Client: What chemical problem does this site on the CRISPR-associated endonuclease Cas2 from Candidatus Aenigmatarchaeota archaeon pose for an antibody Fv?

Consultant: It is a mostly helical surface rich in lysine and arginine, with small and hydrophobic residues among them. A binder has to accommodate those positive charges and cover the nonpolar parts, while paying for any polar group it takes out of water.

Client: The target sequence is: MYLIIFQLGSDSSAMKLKINRKLNKIGARMIQKSVWTHESAQKLIEIASFIRARGGKAMVLEANVVYE

The starting Fv is: VH: EVQLVESGAEVKKPGASVKVSCKASGYTFTNSSMHWVRQAPGQRLEWMGWIFPDGDLTKYSQKFQDRVTITRDTSASTAYMELSSLRSEDTAIYYCARLTYYSDSDSDDSDPDALVYWGQGTLVTVSS VL: QSALTQPASVSGSPGQSITISCTGTSSDDVDSDEVSWFQQHPGKAPKLMLYDVSKRPSGVSSRFSGSKSGNTASLTISGLQAEDEADYYCSSEAVFTPFVFGGGTKLTVL

Backbone model:
């Protein structure tokens, strides 16, 4: 499982909605605001690249659940 | 008054390299990515690559990744594209283009999320 | 491989409406909300006419409109004028592909 953690380069509601739509479209699940999980690192990396191209910050992490 | 001003036309021989510059003004240079796009005579626009706003990453088209280097000089507000091992097929106009995005409140005057600003193009001619 | 297919040319008379199509080879190419259209006159850089499928930048005439259905985006120009004669390119920023341009469409106004 992989995580994307991000901070947008602007606080525009339009950009927030666009990122949320992209994450939902690939079937990602929100863990919390600005932290989402998905099976595909590649799909998350493309969204991370989209965010970074627009002045934001993003990272994609490989993660294993140790405790819930 | 965003402006992107590219360097002048170049004539090169096969095997040489060319470095095209794109000087930006009228915006904060580090806020968005700079893209490079070329157009051979009578051909389609062809994306070559881009450089991230912070300058720590580039992404290249697979076609060009072995020959293209995109860099920037933040103090000069200038991006560069260098293409090596030139061939006659590389004869084209080379454009820089700036991505804008929704930058402020949800006003109707927000910047488009698109390649809005383009340089005037730099003709590179490769002939033997 | 990802590609955007446009007709090579279209033509119309002044005052008519015309539509230029842009079809992806996979759903990811055109299924995104990041479809843009560019107008290019000879010897000039491309000019953004539409973004996010149907949104117009400031200063672009309302004669230009856009839509998307499935894997096909469309640019419609109503009230065709002589200055609309140009090349038109669609583009997409798909999830898995590099930034992609269509092959371009030459619009002739007769």
């Amino acid at each position: 499982m992989y995580l994307i953690i991000f901070q947008l380069g602007s606080d525009s509601s339009a950009m927030k909605l666009k990122i949320n739509r992209k994450l939902n479209k690939i079937g990602a699940r929100m863990i919390q605001k600005s932290v989402w999980t998905h099976e595909s690192a590649q799909k998350l990396i493309e969204i991370a690249s989209f965010i970074r191209a627009r002045g934001g910050k993003a990272m994609v992490l490989e993660a294993n659940v140790v405790y819930e | 008054e965003v402006q992107l001003v590219e360097s002048g036309a170049e004539v090169k021989k096969p095997g040489a390299s060319v470095k095209v510059s794109c000087k930006a003004s009228g915006y904060t240079f580090t806020n968005s990515s700079m893209h490079w796009v070329r157009q051979a005579p009578g051909q389609r626009l062809e994306w070559m690559g881009w450089i991230f706003p912070d300058g720590d990453l580039t992404k290249y088209s697979q076609k060009f990744q072995d020959r293209v280097t995109i860099t920037r000089d933040t103090s000069a507000s200038t991006a560069y594209m260098e293409l090596s091992s030139l061939r006659s097929e590389d004869t084209a106009i080379y454009y820089c283009a700036r991505l804008t995005y929704y930058s402020d409140s949800d006003s109707d005057d927000s910047d488009p999320d698109a390649l809005v600003y383009w340089g005037q193009g730099t003709l590179v001619t490769v002939s033997s | 491989q990802s590609a955007l297919t446009q007709p090579a040319s279209v033509s119309g008379s002044p005052g008519q409406s015309i539509t230029i199509s842009c079809t992806g080879t996979s759903s990811d190419d055109v299924d995104s909300d990041e479809v843009s259209w560019f107008q290019q006159h000879p010897g000039k850089a491309p000019k953004l006419m539409l973004y996010d499928v149907s949104k117009r930048p400031s200063g672009v005439s309302s004669r230009f409109s856009g839509s998307k259905s499935g894997n096909t985006a469309s640019l419609t120009i109503s009230g065709l004028q002589a200055e609309d004669e140009a090349d038109y390119y669609c583009s997409s920023e798909a999830v898995f592909t590099p930034f992609v341009f269509g092959g371009g469409t030459k619009l002739t106004v007769l």

Consultant: Numbering runs sequentially along each chain, without an antibody numbering scheme. Binder residues carry VH or VL, and the rest belong to the target. All structures and outcomes here come from a structure prediction model, so real binding may differ.

Client: What does VH P53L do in CDR-H2?

Consultant: It is predicted to impair binding severely. The proline rests against target A53, whereas the leucine variant has no reliable pose. A longer side chain may crowd this spot, or the loop may need proline's rigidity. The starting design stays.

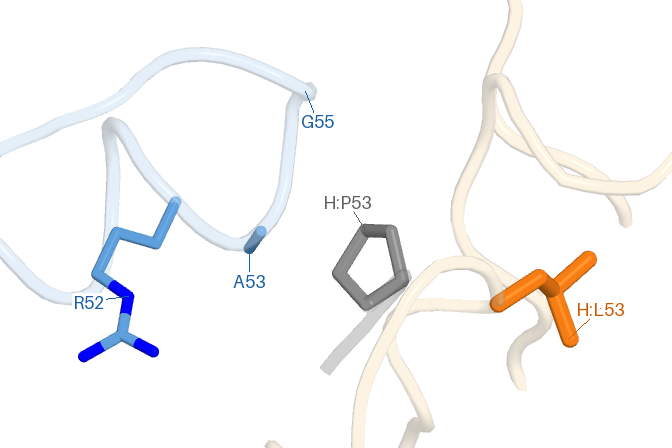
VH P53L is shown near target R52, A53 and G55, with the old side chain gray, the new one orange and target residues blue, as in all close-ups. Only one of the repeated predictions is pictured each time, with dashes for its possible hydrogen bonds; the description keeps to bonds found in a majority of the models.

Client: And VH Y101L+Y102G, in CDR-H3?

Consultant: Predicted binding is reduced. VH Y101 lies against R54 and hydrogen-bonds to its backbone, while VH Y102 covers A14 and M15 and bonds to S10 through its own backbone. The variant cannot be placed with confidence. Losing the broad aromatic surfaces is a plausible cause, though this round cannot divide the blame.

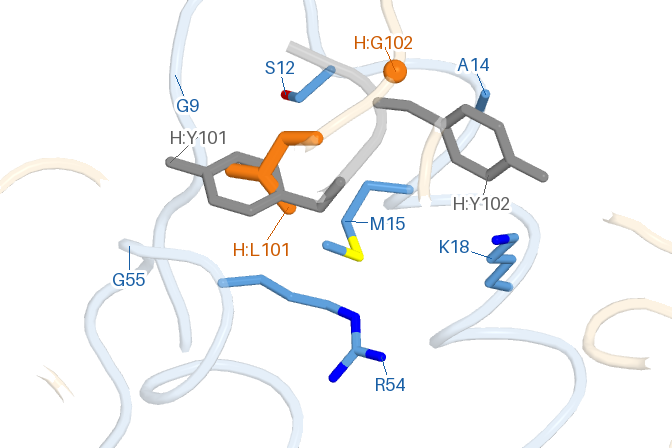
VH Y101L+Y102G is shown with target A14, M15, K18 and R54 among the surrounding residues.

Client: How does VL E93I fare in CDR-L3?

Consultant: It brings a large predicted loss. The glutamate lies against F50 and forms a salt bridge with R54, and with isoleucine no dependable pose emerges. Isoleucine might suit the phenyl ring, but it presumably leaves the arginine short of a charged partner.

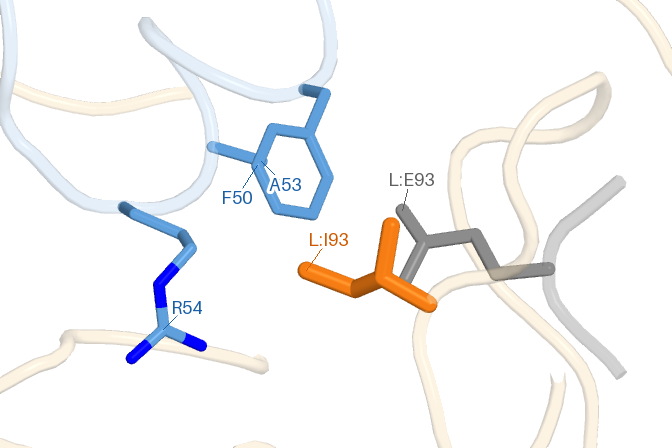
VL E93I is shown beside target F50, A53 and R54.

Client: What about VH L57D+S103N, spanning CDR-H2 and CDR-H3?

Consultant: This is expected to be a much stronger binder, and it becomes the best design so far. VH L57 only grazes R52, but the aspartate forms a salt bridge with it. At VH 103, serine and asparagine alike just brush S10. Elsewhere, VH F52 gains contact with A53 and VL E34 loses its bridge to K18. The new charge pair is the likelier explanation, although neither change is tested alone.

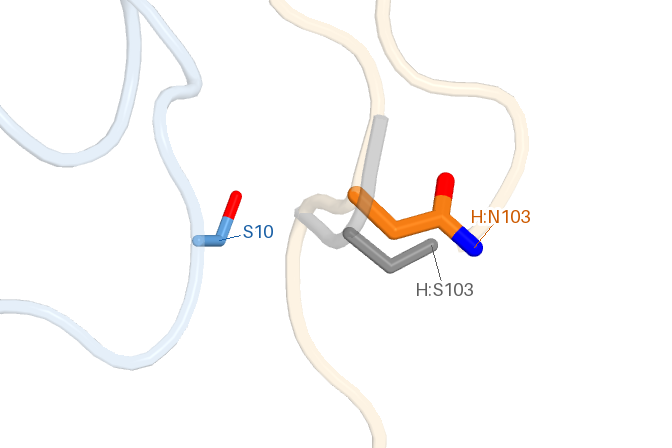
VH S103N, one of this round's changes, is shown near target S10.

Client: With those carried forward, what does VH Y102S do?

Consultant: It is inferior by the score. The tyrosine now covers A14, M15 and K18, with hydrogen bonds to K18 and S10. Serine merely skims S10 and S12, and new contact between VH N103 and S10 does not make up for it. This patch appears to want a large side chain, which also fits the earlier glycine variant.

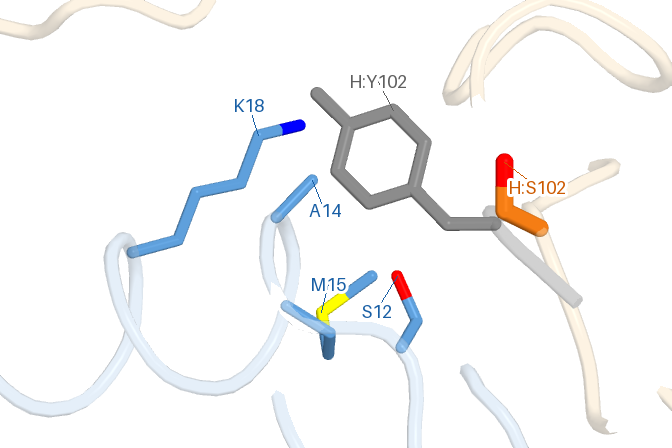
VH Y102S is shown with target S12, A14, M15 and K18.

Client: What happens with VH S33N in CDR-H1?

Consultant: Predicted binding is sharply reduced. The serine sits against A53 and hydrogen-bonds to its backbone through both side chain and main chain. Asparagine leaves the pose uncertain. It can also form hydrogen bonds, but is probably too bulky for so close an approach.

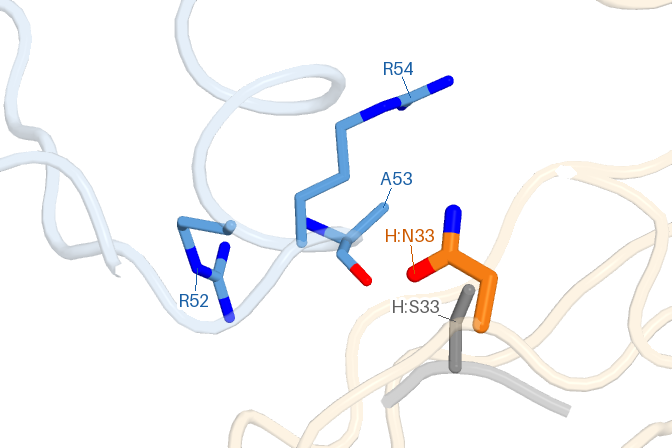
VH S33N is overlaid on the earlier pose, near target R52, A53 and R54.

Client: How about VH S105M+D113N in CDR-H3?

Consultant: The pair is expected to be a far weaker binder. VH S105 touches D11, and VH D113 forms salt bridges with K18 and R54. The variant has no trustworthy pose. Asparagine keeps roughly the shape of aspartate but removes the charge between these basic residues, a likely cost, though the methionine may contribute too.

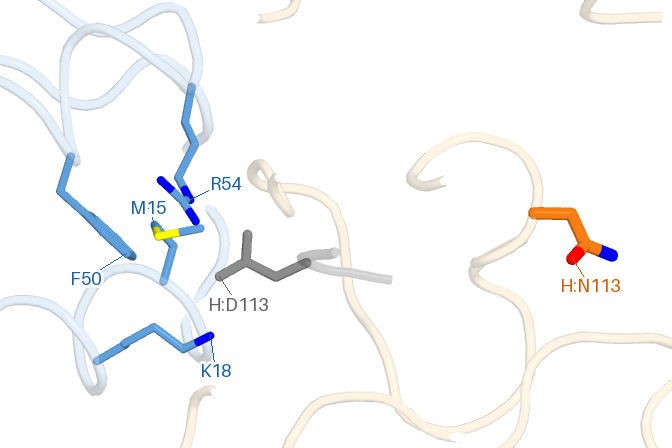
VH D113N is overlaid on the earlier pose, among target M15, K18, F50 and R54.

Client: And VH L99E, in the same loop?

Consultant: The predicted loss is large. Leucine nestles against A53 and R54, while the glutamate variant finds no convincing placement. A nearby arginine does not guarantee a useful salt bridge. This position probably supplies nonpolar cover, where a carboxylate would shed water without enough in return.

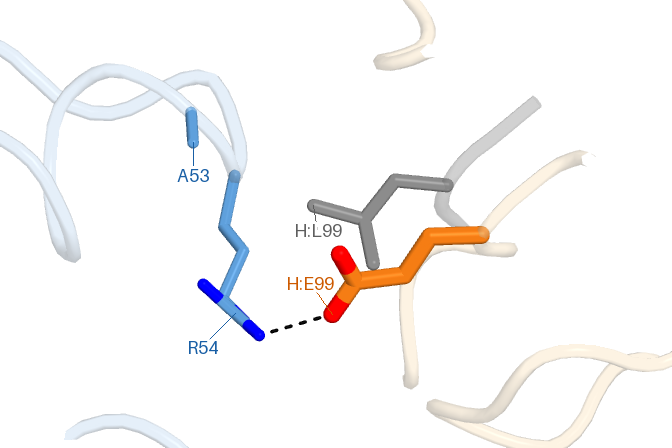
VH L99E is shown beside target A53 and R54.

Client: What comes of VH S32A in CDR-H1?

Consultant: It is predicted to impair binding. Both residues make only glancing contact with A53, so the direct contacts explain little. However, VH Y101 loses its hydrogen bond to the R54 backbone, and VH Y102 no longer rests on A14 and K18. The serine hydroxyl may help to position CDR-H3.

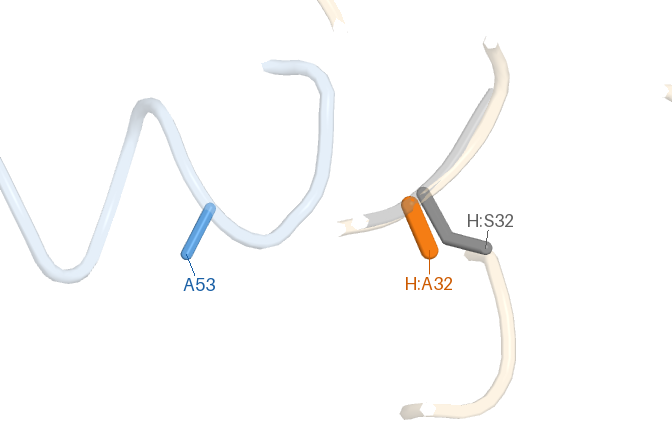
VH S32A is shown near target A53.

Client: What does VH S33E give?

Consultant: A design that is far inferior by the score. The serine's snug, hydrogen-bonded fit against A53 gives way to an unresolved pose. Although R52 and R54 flank that alanine, a long, charged side chain seems ill suited to meeting its backbone.

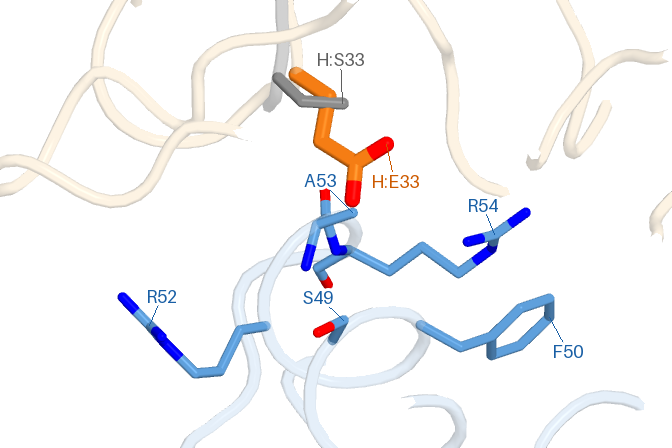
VH S33E is overlaid on the earlier pose, near target S49, F50, R52, A53 and R54.

Client: How does VH D54G turn out in CDR-H2?

Consultant: Predicted binding is improved, making this the best design so far. The aspartate has a salt bridge with R52, while glycine makes no lasting target contact. Around it, VH W50 gains contact with R52, VH K59 with S49, and VH F52 trades S49 and R52 for G55. VH S33 loses its main-chain bond to A53 but keeps the side-chain one. With VH D57 available to pair with R52, the other acid may be dispensable, and glycine may let the loop settle differently.

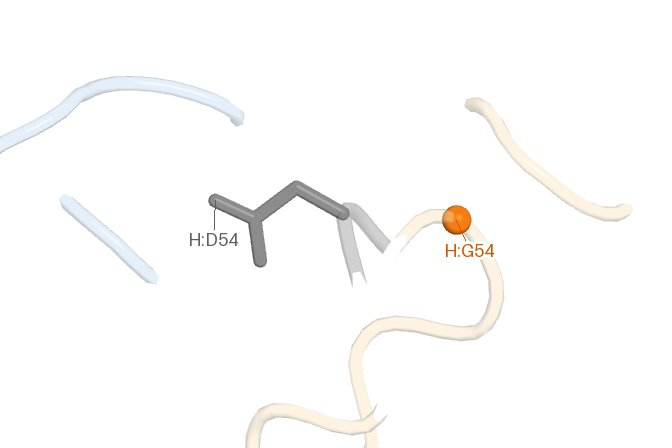
VH D54G is shown with the old binder overlaid on the new pose and no target residue close enough to draw.

Client: On that background, what about VH S33D?

Consultant: It is predicted to impair binding greatly. Serine still touches A53 and bonds to its backbone, whereas aspartate yields no credible pose. Neutral asparagine fares about as poorly as both acids, so charge alone is an unlikely explanation. All are larger than serine, which suggests a tight space.

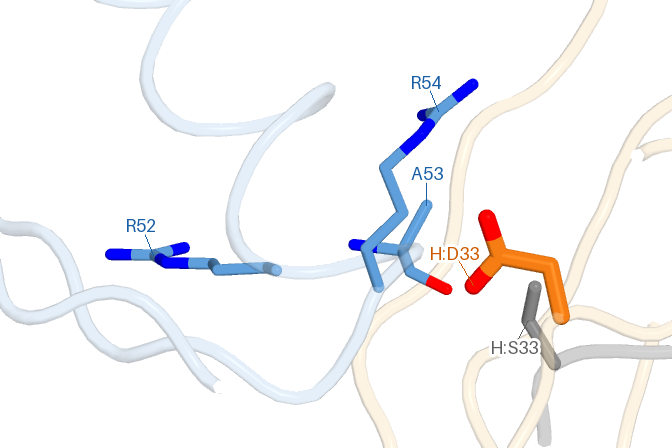
VH S33D is overlaid on the earlier pose, beside target R52, A53 and R54.

Client: And VH F52R in CDR-H2?

Consultant: That is expected to be a weaker binder. The ring lies over A53 and G55, and the arginine exchanges this for a hydrogen bond to the backbone of target R52. Such small residues leave a shallow surface that probably suits a flat ring, and added positive charge may be unwelcome here.

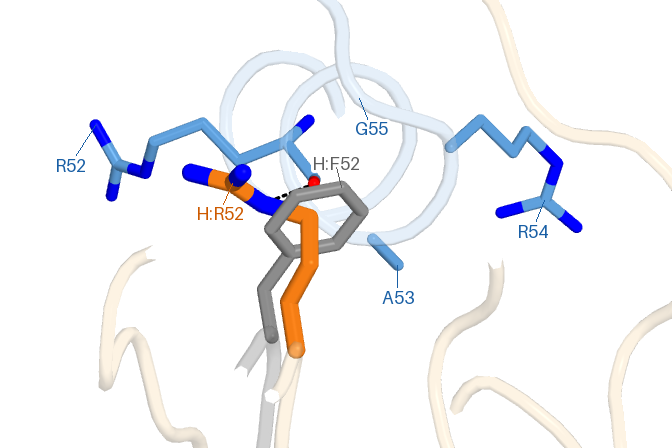
VH F52R is shown with target R52, A53, R54 and G55.

Client: What is the effect of VL D33E in CDR-L1?

Consultant: Predicted binding is essentially unchanged. Aspartate touches R21 and forms a salt bridge with it, while glutamate keeps only the touch. That bridge may count for little, perhaps because other acids lie nearby. The aspartate is retained.

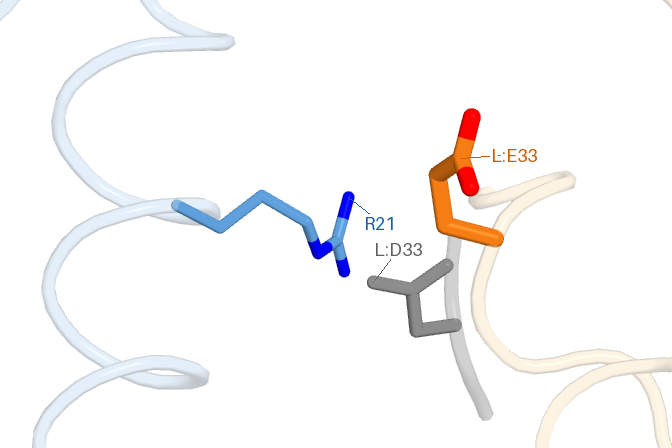
VL D33E is shown beside target R21.

Client: How about its neighbor, VL S32L?

Consultant: It gives a predicted gain and joins the best design so far. Serine only brushes K25, and leucine has no persistent target contact, so direct packing does not explain the result. VL D31 gains a salt bridge with K22, suggesting an indirect effect on how the loop presents its acids.

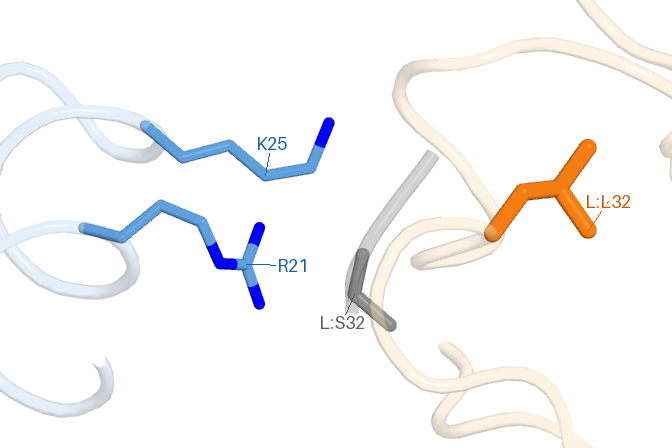
VL S32L is shown near target R21 and K25.

Client: Building on that, what does VL V95I do in CDR-L3?

Consultant: The two designs are about level by the score. Valine has no stable contact with the target, and the slightly longer isoleucine just reaches K43 and E46. A light nonpolar touch on charged residues presumably offers little, and valine stays.

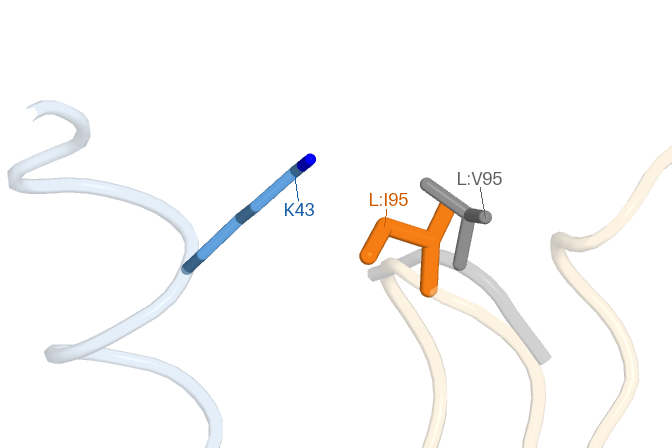
VL V95I is shown near target K43.

Client: And VL D52S in CDR-L2?

Consultant: Predicted binding is reduced. The aspartate forms a salt bridge with K18, which serine hardly reaches. VL E34 picks up K18 but gives up its bridge to K22, and VH D113 gains packing against R54. The remaining acids seem unable to cover these lysines as well as before.

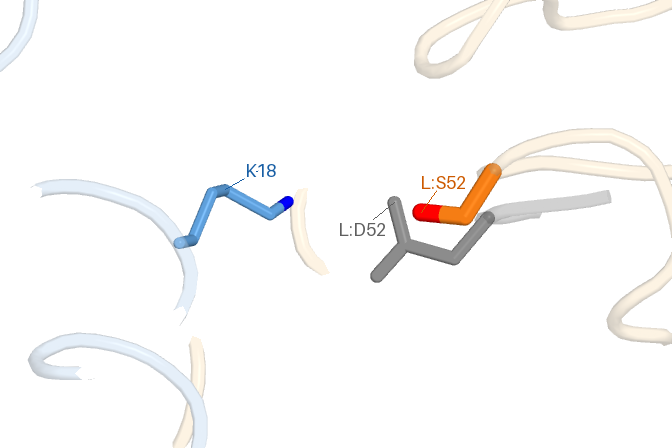
VL D52S is shown beside target K18.

Client: What results from VH F52L?

Consultant: A predicted loss. Phenylalanine covers A53 and G55, while leucine sits on R52 and A53. VH P53 gains contact with those same residues, and VH S33 swaps its side-chain bond to A53 for a main-chain one. Meanwhile, VH W50 loses contact with R52 and VH K59 loses a salt bridge with E46. Taken with the arginine variant, this suggests the ring's shape matters beyond hydrophobicity alone.

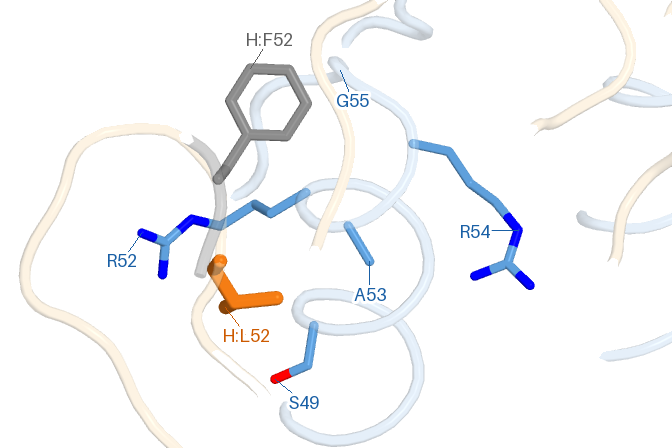
VH F52L is shown with target S49, R52, A53, R54 and G55.

Client: Which design is best overall?

Consultant: The one carrying VH D54G+L57D+S103N and VL S32L. It is expected to be a much stronger binder than the starting Fv, and its interface is predicted with confidence.

Its sequence is: VH: EVQLVESGAEVKKPGASVKVSCKASGYTFTNSSMHWVRQAPGQRLEWMGWIFPGGDDTKYSQKFQDRVTITRDTSASTAYMELSSLRSEDTAIYYCARLTYYNDSDSDDSDPDALVYWGQGTLVTVSS VL: QSALTQPASVSGSPGQSITISCTGTSSDDVDLDEVSWFQQHPGKAPKLMLYDVSKRPSGVSSRFSGSKSGNTASLTISGLQAEDEADYYCSSEAVFTPFVFGGGTKLTVL

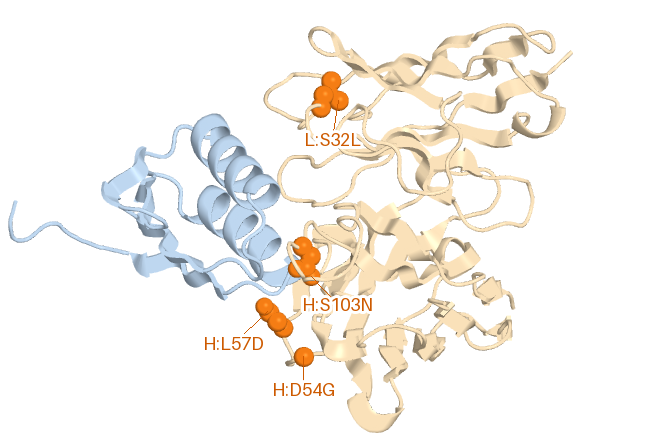
The whole final complex is shown with the target pale blue, the binder pale orange and side chains that differ from the start as orange spheres.

Client: So what does this target want from a binder?

Consultant: The predictions favor well-placed acids facing its basic residues. VH D57 pairs with R52, VH D113 with K18 and R54, and VL D52 with K18. VL D31, VL D33 and VL E34 meet the R21 and K22 patch, where VL D33 tolerates glutamate. VL E93 also appears important, although its partner moves from R54 at the start to K22 in the final design. VH K59 supplies the opposite charge for E46.

Around A53, they favor a close, largely nonpolar fit: a small serine at VH 33, proline at VH 53, leucine at VH 99, and the rings of VH W50 and VH F52. VH Y101 lies on R54, and VH Y102 gives broad cover to A14 and M15. Glycine at VH 54, serine at VH 32 and leucine at VL 32 seem to help indirectly.

They argue against enlarging VH S33, putting an acid at VH 99, replacing the rings at VH 52 or VH 102, and neutralizing VL D52 or VL E93. Even on this basic surface, an acid's predicted value depends on where it sits.